User: The target is the RNA polymerase alpha subunit C-terminal domain-containing protein from the Terrabacteria group.

Target sequence: MTEANSGHPFPPGMSRPALQALEVAGITSLEDIARHSEAELLKLHGFGPKSIRILRPALEQIGLAFAESGKKR

Starting antibody Fv: VH: QVQLVQSGAEVKKPGASVKVSCKASGYTFLDDSIEWVRQAPRQGLEWMGEIFPQLGLTRLNQKFKDRVTMTRDTSTSTVYMELSSLRSEDTAVYYCARENEYDVIDYWGQGTLVTVSS VL: DIVMTQTPLSLSVTPGQPASISCRSSQSVQTGAGTNYLYWYLHKPGQPPQLLIYEASNRASGVPDRFSGSGSGTDFTLKISRVEAEDVGVYYCMQGLETPNTFGGGTKVEIK

This is the structural model for those sequences.
């Protein structure tokens, strides 16, 4: 069985609860993260403000940002 | 048991810099962030910033970002906060504190008094 | 920045009587998951701040059950059912939802 994730992986330092929340939501790459606003991601149980603080610089490093609040991608 | 031990009190002149250390023990240093909070005499608590030890990433309160540097040494499980261009209003007790994986700041260091006087 | 407003600024309480402290935030500190990133700390003279309540209503380990927290969104309350001498100090609420984390101005509790 072959399967590849075509996006950038999450940075180190993400907590286990946050990674589990993202997995359950089907969010597997930084590109997937960028399709969501901070507020939308914070609706995920286990994903807290610390995860936002870790992901923001990782997104910026590849020229991405969280989506605007209230917008869909 | 989680423990944060800070360096000792400092007396500085205006314009100098101070570097406060915070040595962590009793938990996996790389897993949790360290916050810095200060309290000036007769004032409330003021958040200065945080460091994530795994990559050394920092998030600084905009008020301080040009004067504060936060670093860490993973081999000694120690974080550092350096505040430059000191002014008399920087006289305060400086605390480090751990933020655990559930976003709770739960353990604090004993505090480091920094006195800035001419 | 989220502004945290505490009332009252000070309390003078007869031992054994209740105390209540209010904390209001300038915007919601509650997420869509229902979590309130609201914390209460006690700062006793000569000691570092001590966590009392996390996520608005959960007592931290070792905190006596006379302390309770309640509220959601923008309005929060810390209650001490029977104030004791060791409860003297300054109480702070803090929001942990957005950087910079911000504290209320503090409420000084003393025994009269």
């Amino acid at each position: 069985m072959t399967e590849a994730n075509s996006g950038h992986p999450f940075p180190p330092g993400m907590s286990r609860p946050a990674l589990q929340a993202l997995e359950v939501a089907g969010i597997t790459s930084l590109e997937d993260i960028a399709r969501h606003s901070e507020a939308e991601l914070l609706k995920l149980h286990g994903f807290g403000p610390k995860s936002i603080r870790i992901l923001r610089p990782a997104l910026e490093q590849i020229g991405l940002a969280f989506a605007e609040s209230g917008k869909k991608r | 048991q989680v423990q944060l031990v800070q360096s000792g009190a400092e007396v500085k002149k205006p314009g100098a810099s101070v570097k406060v250390s915070c040595k962590a023990s009793g938990y996996t240093f790389l897993d949790d962030s360290i916050e810095w909070v200060r309290q000036a005499p007769r004032q409330g608590l003021e958040w200065m910033g945080e460091i994530f030890p795994q990559l050394g990433l920092t998030r600084l309160n905009q008020k301080f970002k040009d004067r504060v540097t936060m670093t860490r040494d993973t081999s000694t499980s120690t974080v550092y906060m350096e505040l430059s261009s000191l002014r008399s209003e920087d006289t305060a007790v400086y605390y480090c504190a751990r933020e655990n994986e559930y976003d709770v700041i739960d353990y604090w260091g004993q505090g480091t008094l920094v006195t800035v006087s001419s | 920045d989220i502004v945290m407003t505490q009332t009252p600024l000070s309390l003078s309480v007869t031992p054994g009587q209740p105390a209540s402290i209010s904390c209001r935030s300038s915007q919601s500190v509650q997420t869509g998951a229902g979590t309130n990133y609201l914390y209460w700390y006690l700062h006793k003279p000569g000691q570092p701040p001590q966590l009392l309540i996390y996520e608005a209503s959960n007592r931290a380990s070792g905190v006596p059950d006379r302390f309770s927290g309640s509220g959601s969104g923008t309005d929060f309350t810390l209650k001490i059912s029977r104030v004791e001498a060791e409860d003297v100090g300054v109480y702070y609420c803090m929001q942990g939802l957005e950087t910079p984390n911000t504290f209320g101005g503090g409420t000084k509790v003393e025994i009269k």

Expert: The structures and binding effects described here, however plausible, are computed rather than measured.

User: Numbering each chain sequentially, is heavy F52L/light A33S expected to increase affinity?

Expert: No, little change is expected, so the starting design remains the current lead. Heavy F52 lies against target K50, R53 and I54, while the smaller leucine keeps only I54. Light residue 33 meets target K43 as either alanine or serine. Heavy R59 moves against target R53, which may offset some of the lost packing.

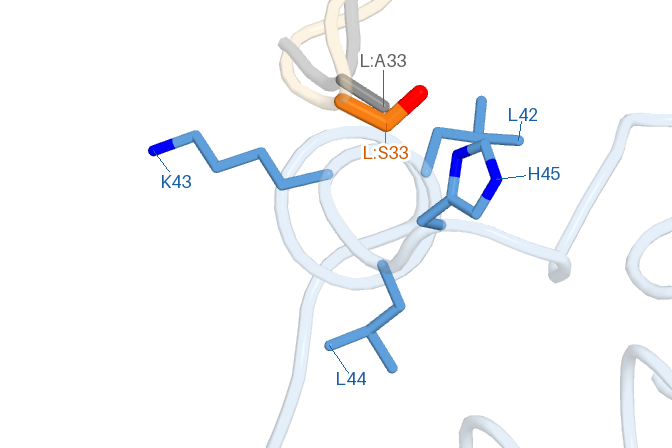
Light A33S near target L42, K43 and H45, with the old side chain gray, the new one orange and target residues blue. The close-ups each come from a single predicted structure, whose polar contacts are dashed; a bond that most other predictions lack is treated as absent in the text.

User: Were the binder to carry heavy N100T/E101S, how would it fare?

Expert: It is predicted to do worse than the current lead. In CDR-H3, heavy N100 grazes target K50 and heavy E101 rests on target P17. The variant has no reliable modelled pose, so contacts cannot explain the decline.

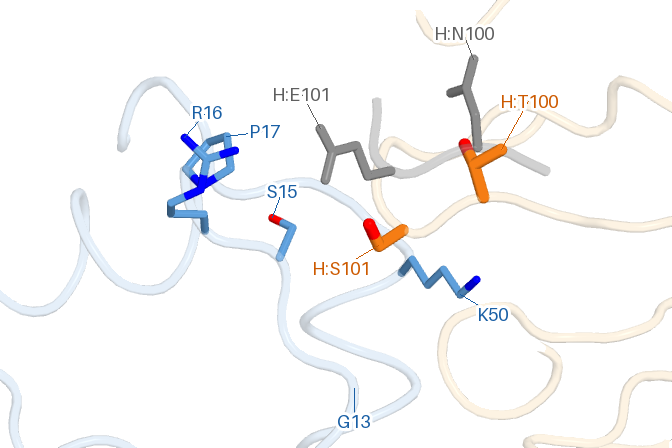
Heavy N100T/E101S beside target S15, P17 and K50.

User: What happens to binding with light T31N/A33V?

Expert: Predicted binding drops sharply. The original CDR-L1 residues sit against target L42 and K43, respectively. A more polar asparagine and a bulkier valine may fit that patch poorly, but the variant cannot be placed with confidence, and neither edit can be singled out.

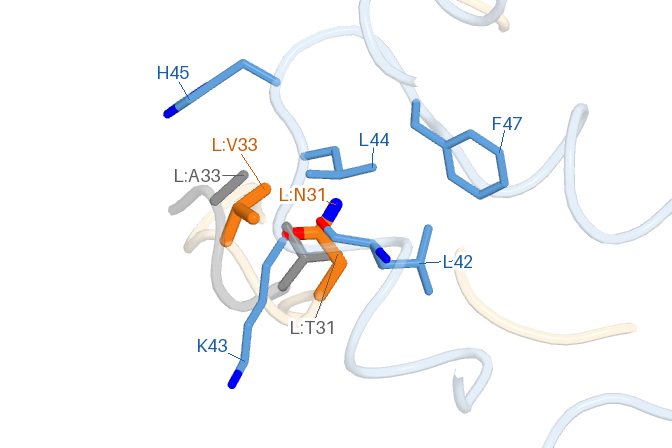
Light T31N/A33V, laid onto the earlier design's pose, near target L42 and K43.

User: Up, down or flat: binding after light G32I/Y37F?

Expert: Down, as modelled. Light G32 skims target L42 and K43, and light Y37 leans on target P49. Isoleucine restricts a backbone that glycine leaves flexible, and phenylalanine removes the tyrosine hydroxyl. Either could matter, though the new contacts are uncertain.

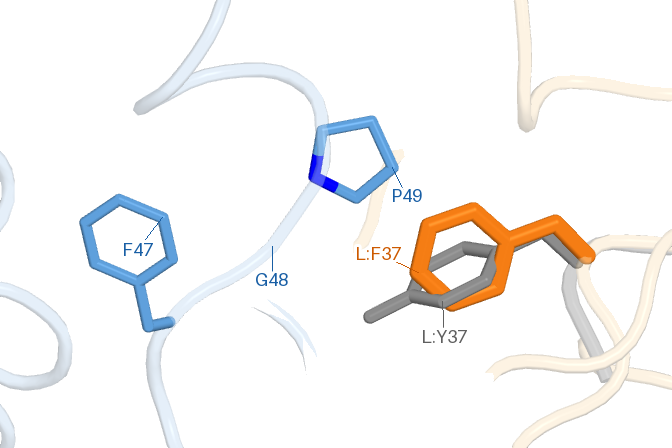
Light Y37F, overlaid on the earlier design's pose, with target F47, G48 and P49.

User: Would heavy E101W/light T99Y be a gain or a loss?

Expert: A predicted loss. Heavy E101 contacts target P17, and light T99, in CDR-L3, contacts target R53. Two large aromatic rings might crowd these sites, but there is no dependable pose to confirm that.

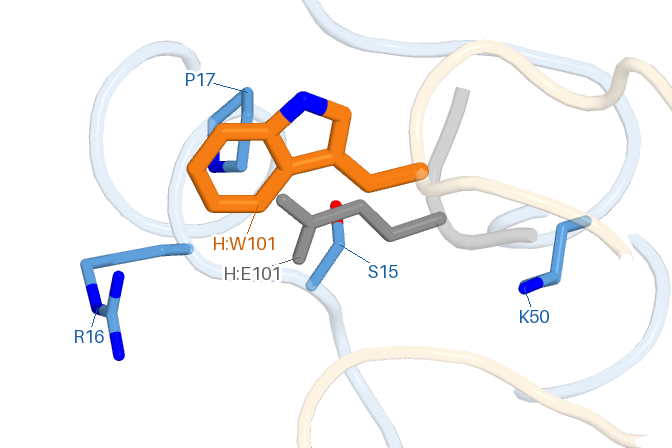
Heavy E101W near target S15, R16, P17 and K50.

User: Is light T31D/T99P expected to increase affinity?

Expert: No, a decrease is expected. Aspartate puts a charge where light T31 meets the hydrophobic target L42, and proline constrains the loop where light T99 meets target R53. Both are plausible costs, although the variant's placement is unresolved.

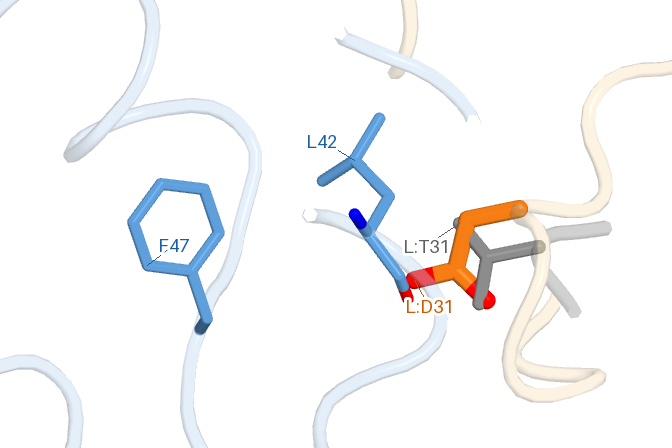
Light T31D, superimposed on the earlier design's pose, beside target L42 and F47.

User: How would the binder fare with heavy G56N/E101S?

Expert: Better, by prediction, and this becomes the current lead. Heavy residue 56, in CDR-H2, makes no lasting target contact before or after. At heavy 101, serine gives up glutamate's packing on target P17 and only brushes S15 and K50, while heavy L55 gains contact with target I54. The loops may settle more favorably, but neither edit earns the credit alone, especially as heavy E101S also appears in an unfavorable pair.

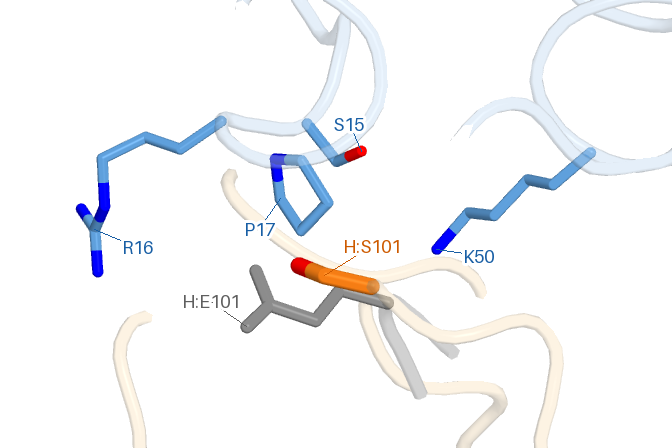
Heavy E101S with target S15, P17 and K50.

User: What happens to binding with heavy L55I/light T99L?

Expert: It is computed to go down. Heavy L55 spans target P12 and I54, whereas isoleucine, which branches closer to the backbone, reaches only P12. Light L99 presses on target R53, which the threonine hardly reaches in the current lead, and heavy R59 gains a hydrogen bond to that arginine's backbone. The lost I54 contact may outweigh these additions, or the new leucine may carry its own cost.

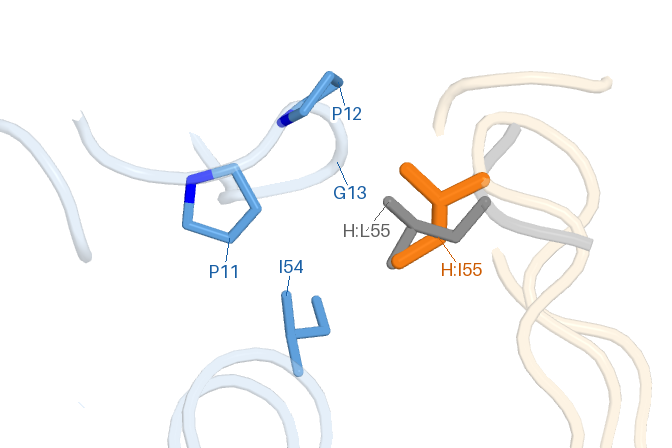
Heavy L55I near target P12 and I54.

User: Is binding up, down or flat after heavy Y102T/light T99L?

Expert: Down, according to the prediction. The ring of heavy Y102 lies on target P17, which the short threonine scarcely reaches. Aromatic rings pair well with proline, so this may be the cost, despite new packing of light L99 on target R53 and light A33 on target H45. However, light T99L is shared with the previous step and could contribute to both declines.

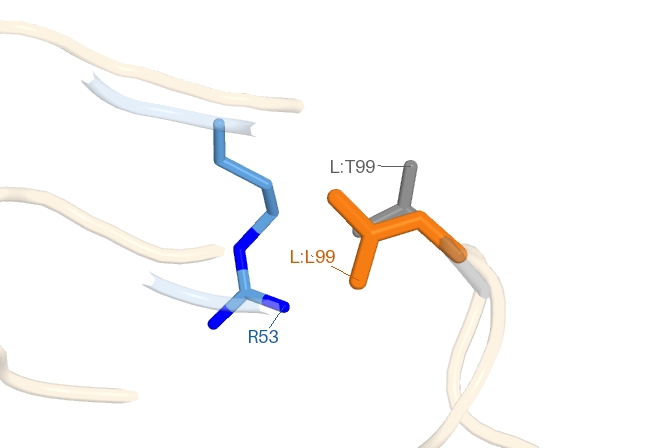
Light T99L beside target R53.

User: Would heavy S33Y be a gain or a loss for binding?

Expert: A large predicted loss. This CDR-H1 serine lightly touches target K50, the lysine that forms a salt bridge with neighboring heavy D32. The tyrosine variant has no trustworthy pose, but a reasonable inference is that the ring is too big for the space around that lysine.

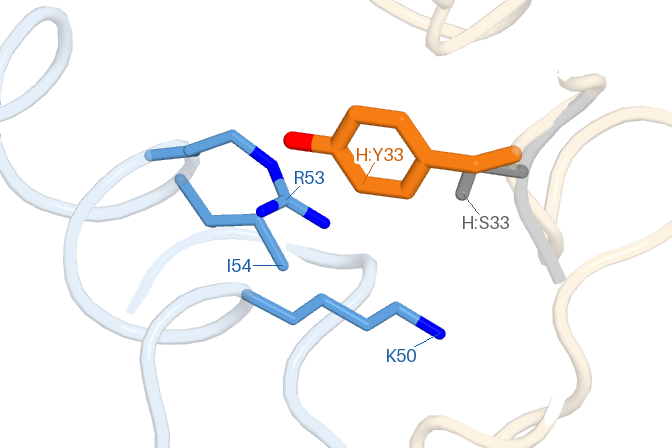
Heavy S33Y with target K50, R53 and I54.

User: Is light N101F expected to increase affinity?

Expert: Yes, a large increase is expected, and the edit joins heavy G56N/E101S in the current lead. The CDR-L3 asparagine has no consistent target contact, whereas phenylalanine lies against target R53. An aromatic face suits arginine's flat, positively charged end, and probably complements the salt bridges R53 makes with heavy E50 and E99. Heavy R59 also gains a hydrogen bond to the backbone of target R53, and heavy D103 gains packing on target K50.

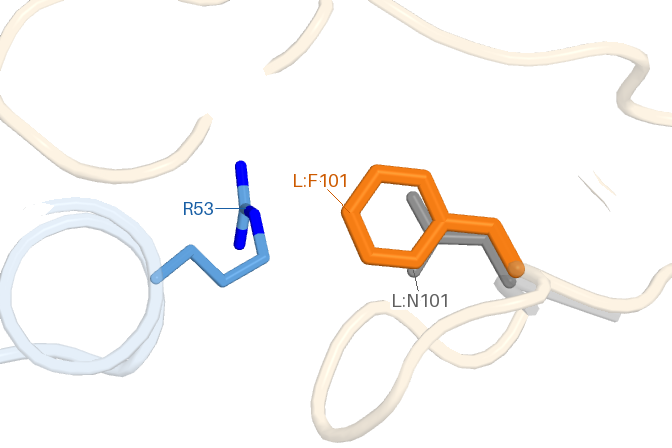
Light N101F beside target R53.

User: Were the current lead to carry heavy N100T, how would it fare?

Expert: Predicted binding is on par, so the edit is not kept. Both residues make a backbone hydrogen bond to target K50, which may explain the tolerance. New hydrogen bonds link heavy S33 to target K50 and light T31 to the backbone of target L42, but the salt bridge from heavy D32 to K50 disappears. These changes may roughly cancel.

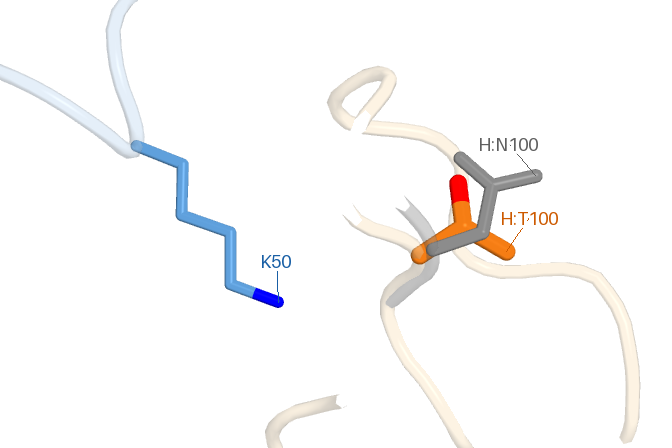
Heavy N100T next to target K50.

User: What happens to binding in the heavy S101D variant?

Expert: It is expected to fall. Serine only skims target S15, P17 and K50, while aspartate sits firmly against S15 and P17. Holding a carboxylate there may cost more in lost hydration than the contact repays. That would also fit the earlier gain from a pair of edits that removes glutamate here.

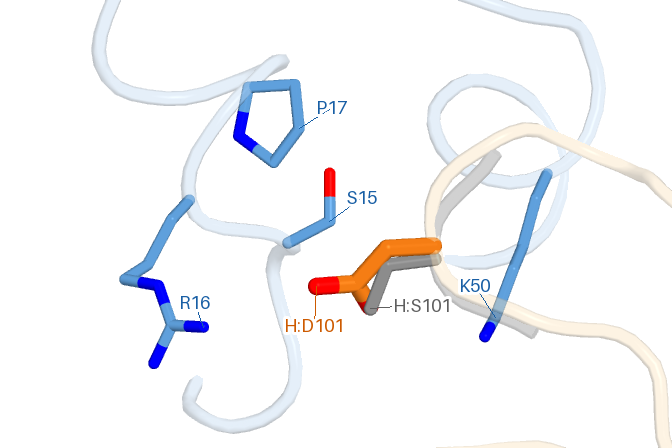
Heavy S101D near target S15, P17 and K50.

User: Up, down or flat: binding after light A33G?

Expert: Flat, as computed, and the current lead stays. Alanine's methyl group rests on target K43, while glycine only grazes L42 and K43. That small contact appears to contribute little.

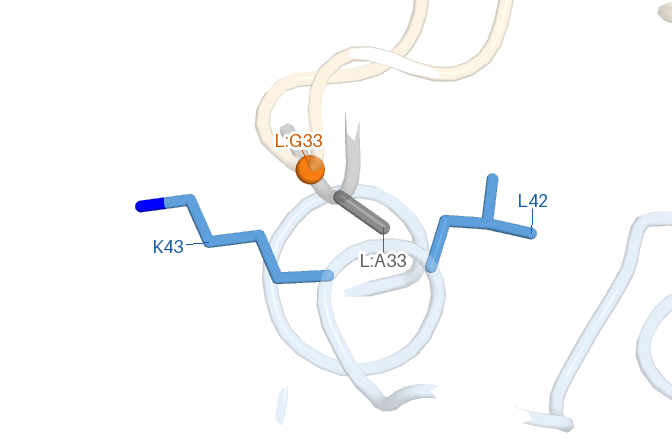
Light A33G with target L42 and K43.

User: Would heavy F52L/light A33S be a gain or a loss on the current lead?

Expert: A large loss is predicted, although the same pair is neutral in the starting design. Leucine at heavy 52 keeps target I54 but loses K50, while light S33 preserves the contact with target K43. Heavy D32 also loses its salt bridge to target K50, and heavy R59 loses both its packing and its backbone hydrogen bond with target R53. The ring may now support this wider network, though the step does not separate the two edits.

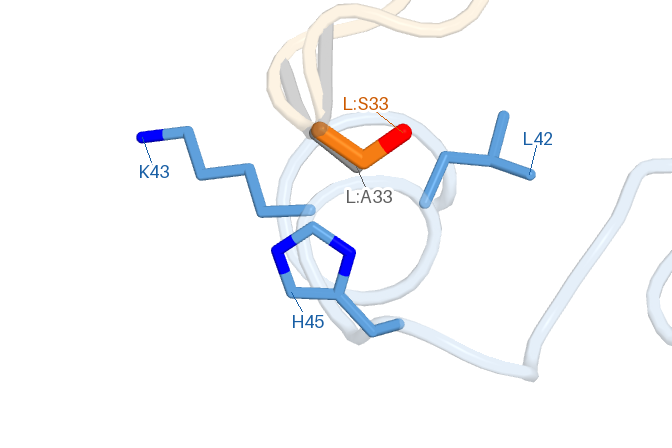
Light A33S beside target L42, K43 and H45.

User: Which design comes out best overall, and what does this target want from a binder?

Expert: The best carries heavy G56N/E101S and light N101F, and is predicted to bind far better than the start, with a confidently modelled interface.

Final sequences: VH: QVQLVQSGAEVKKPGASVKVSCKASGYTFLDDSIEWVRQAPRQGLEWMGEIFPQLNLTRLNQKFKDRVTMTRDTSTSTVYMELSSLRSEDTAVYYCARENSYDVIDYWGQGTLVTVSS VL: DIVMTQTPLSLSVTPGQPASISCRSSQSVQTGAGTNYLYWYLHKPGQPPQLLIYEASNRASGVPDRFSGSGSGTDFTLKISRVEAEDVGVYYCMQGLETPFTFGGGTKVEIK

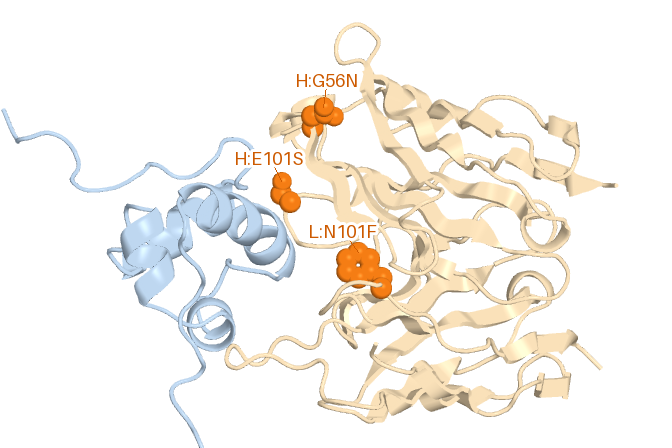
The whole final complex, with the target pale blue, the binder pale orange and the side chains that differ from the start as orange spheres.

The predictions favor surrounding target K50 and R53 with acidic and aromatic side chains. Heavy D32 pairs with K50 while heavy F52 lies against it, and heavy E99 and N100 add backbone hydrogen bonds. Heavy E50 and E99 pair with R53, which also meets heavy R59 and light F101. That phenylalanine is the only gain traced to a single edit.

Around this center, they favor keeping hydrophobic and aromatic packing: heavy L55 on target P12 and I54, heavy L57 on P57, heavy Y102 on P17, and light Y37 on P49. Modest, uncharged side chains appear to suit heavy 33 and 101, as well as light 31 and 33 beside target L42 and K43.

They disfavor a bulky ring at heavy 33 and aspartate at heavy 101. Shrinking heavy F52 or Y102, or replacing light T31 or T99, also looks risky, though that evidence comes only from paired edits. Extra contact does not always improve predicted binding, and edits tolerated in one design can be costly once the surrounding interface changes.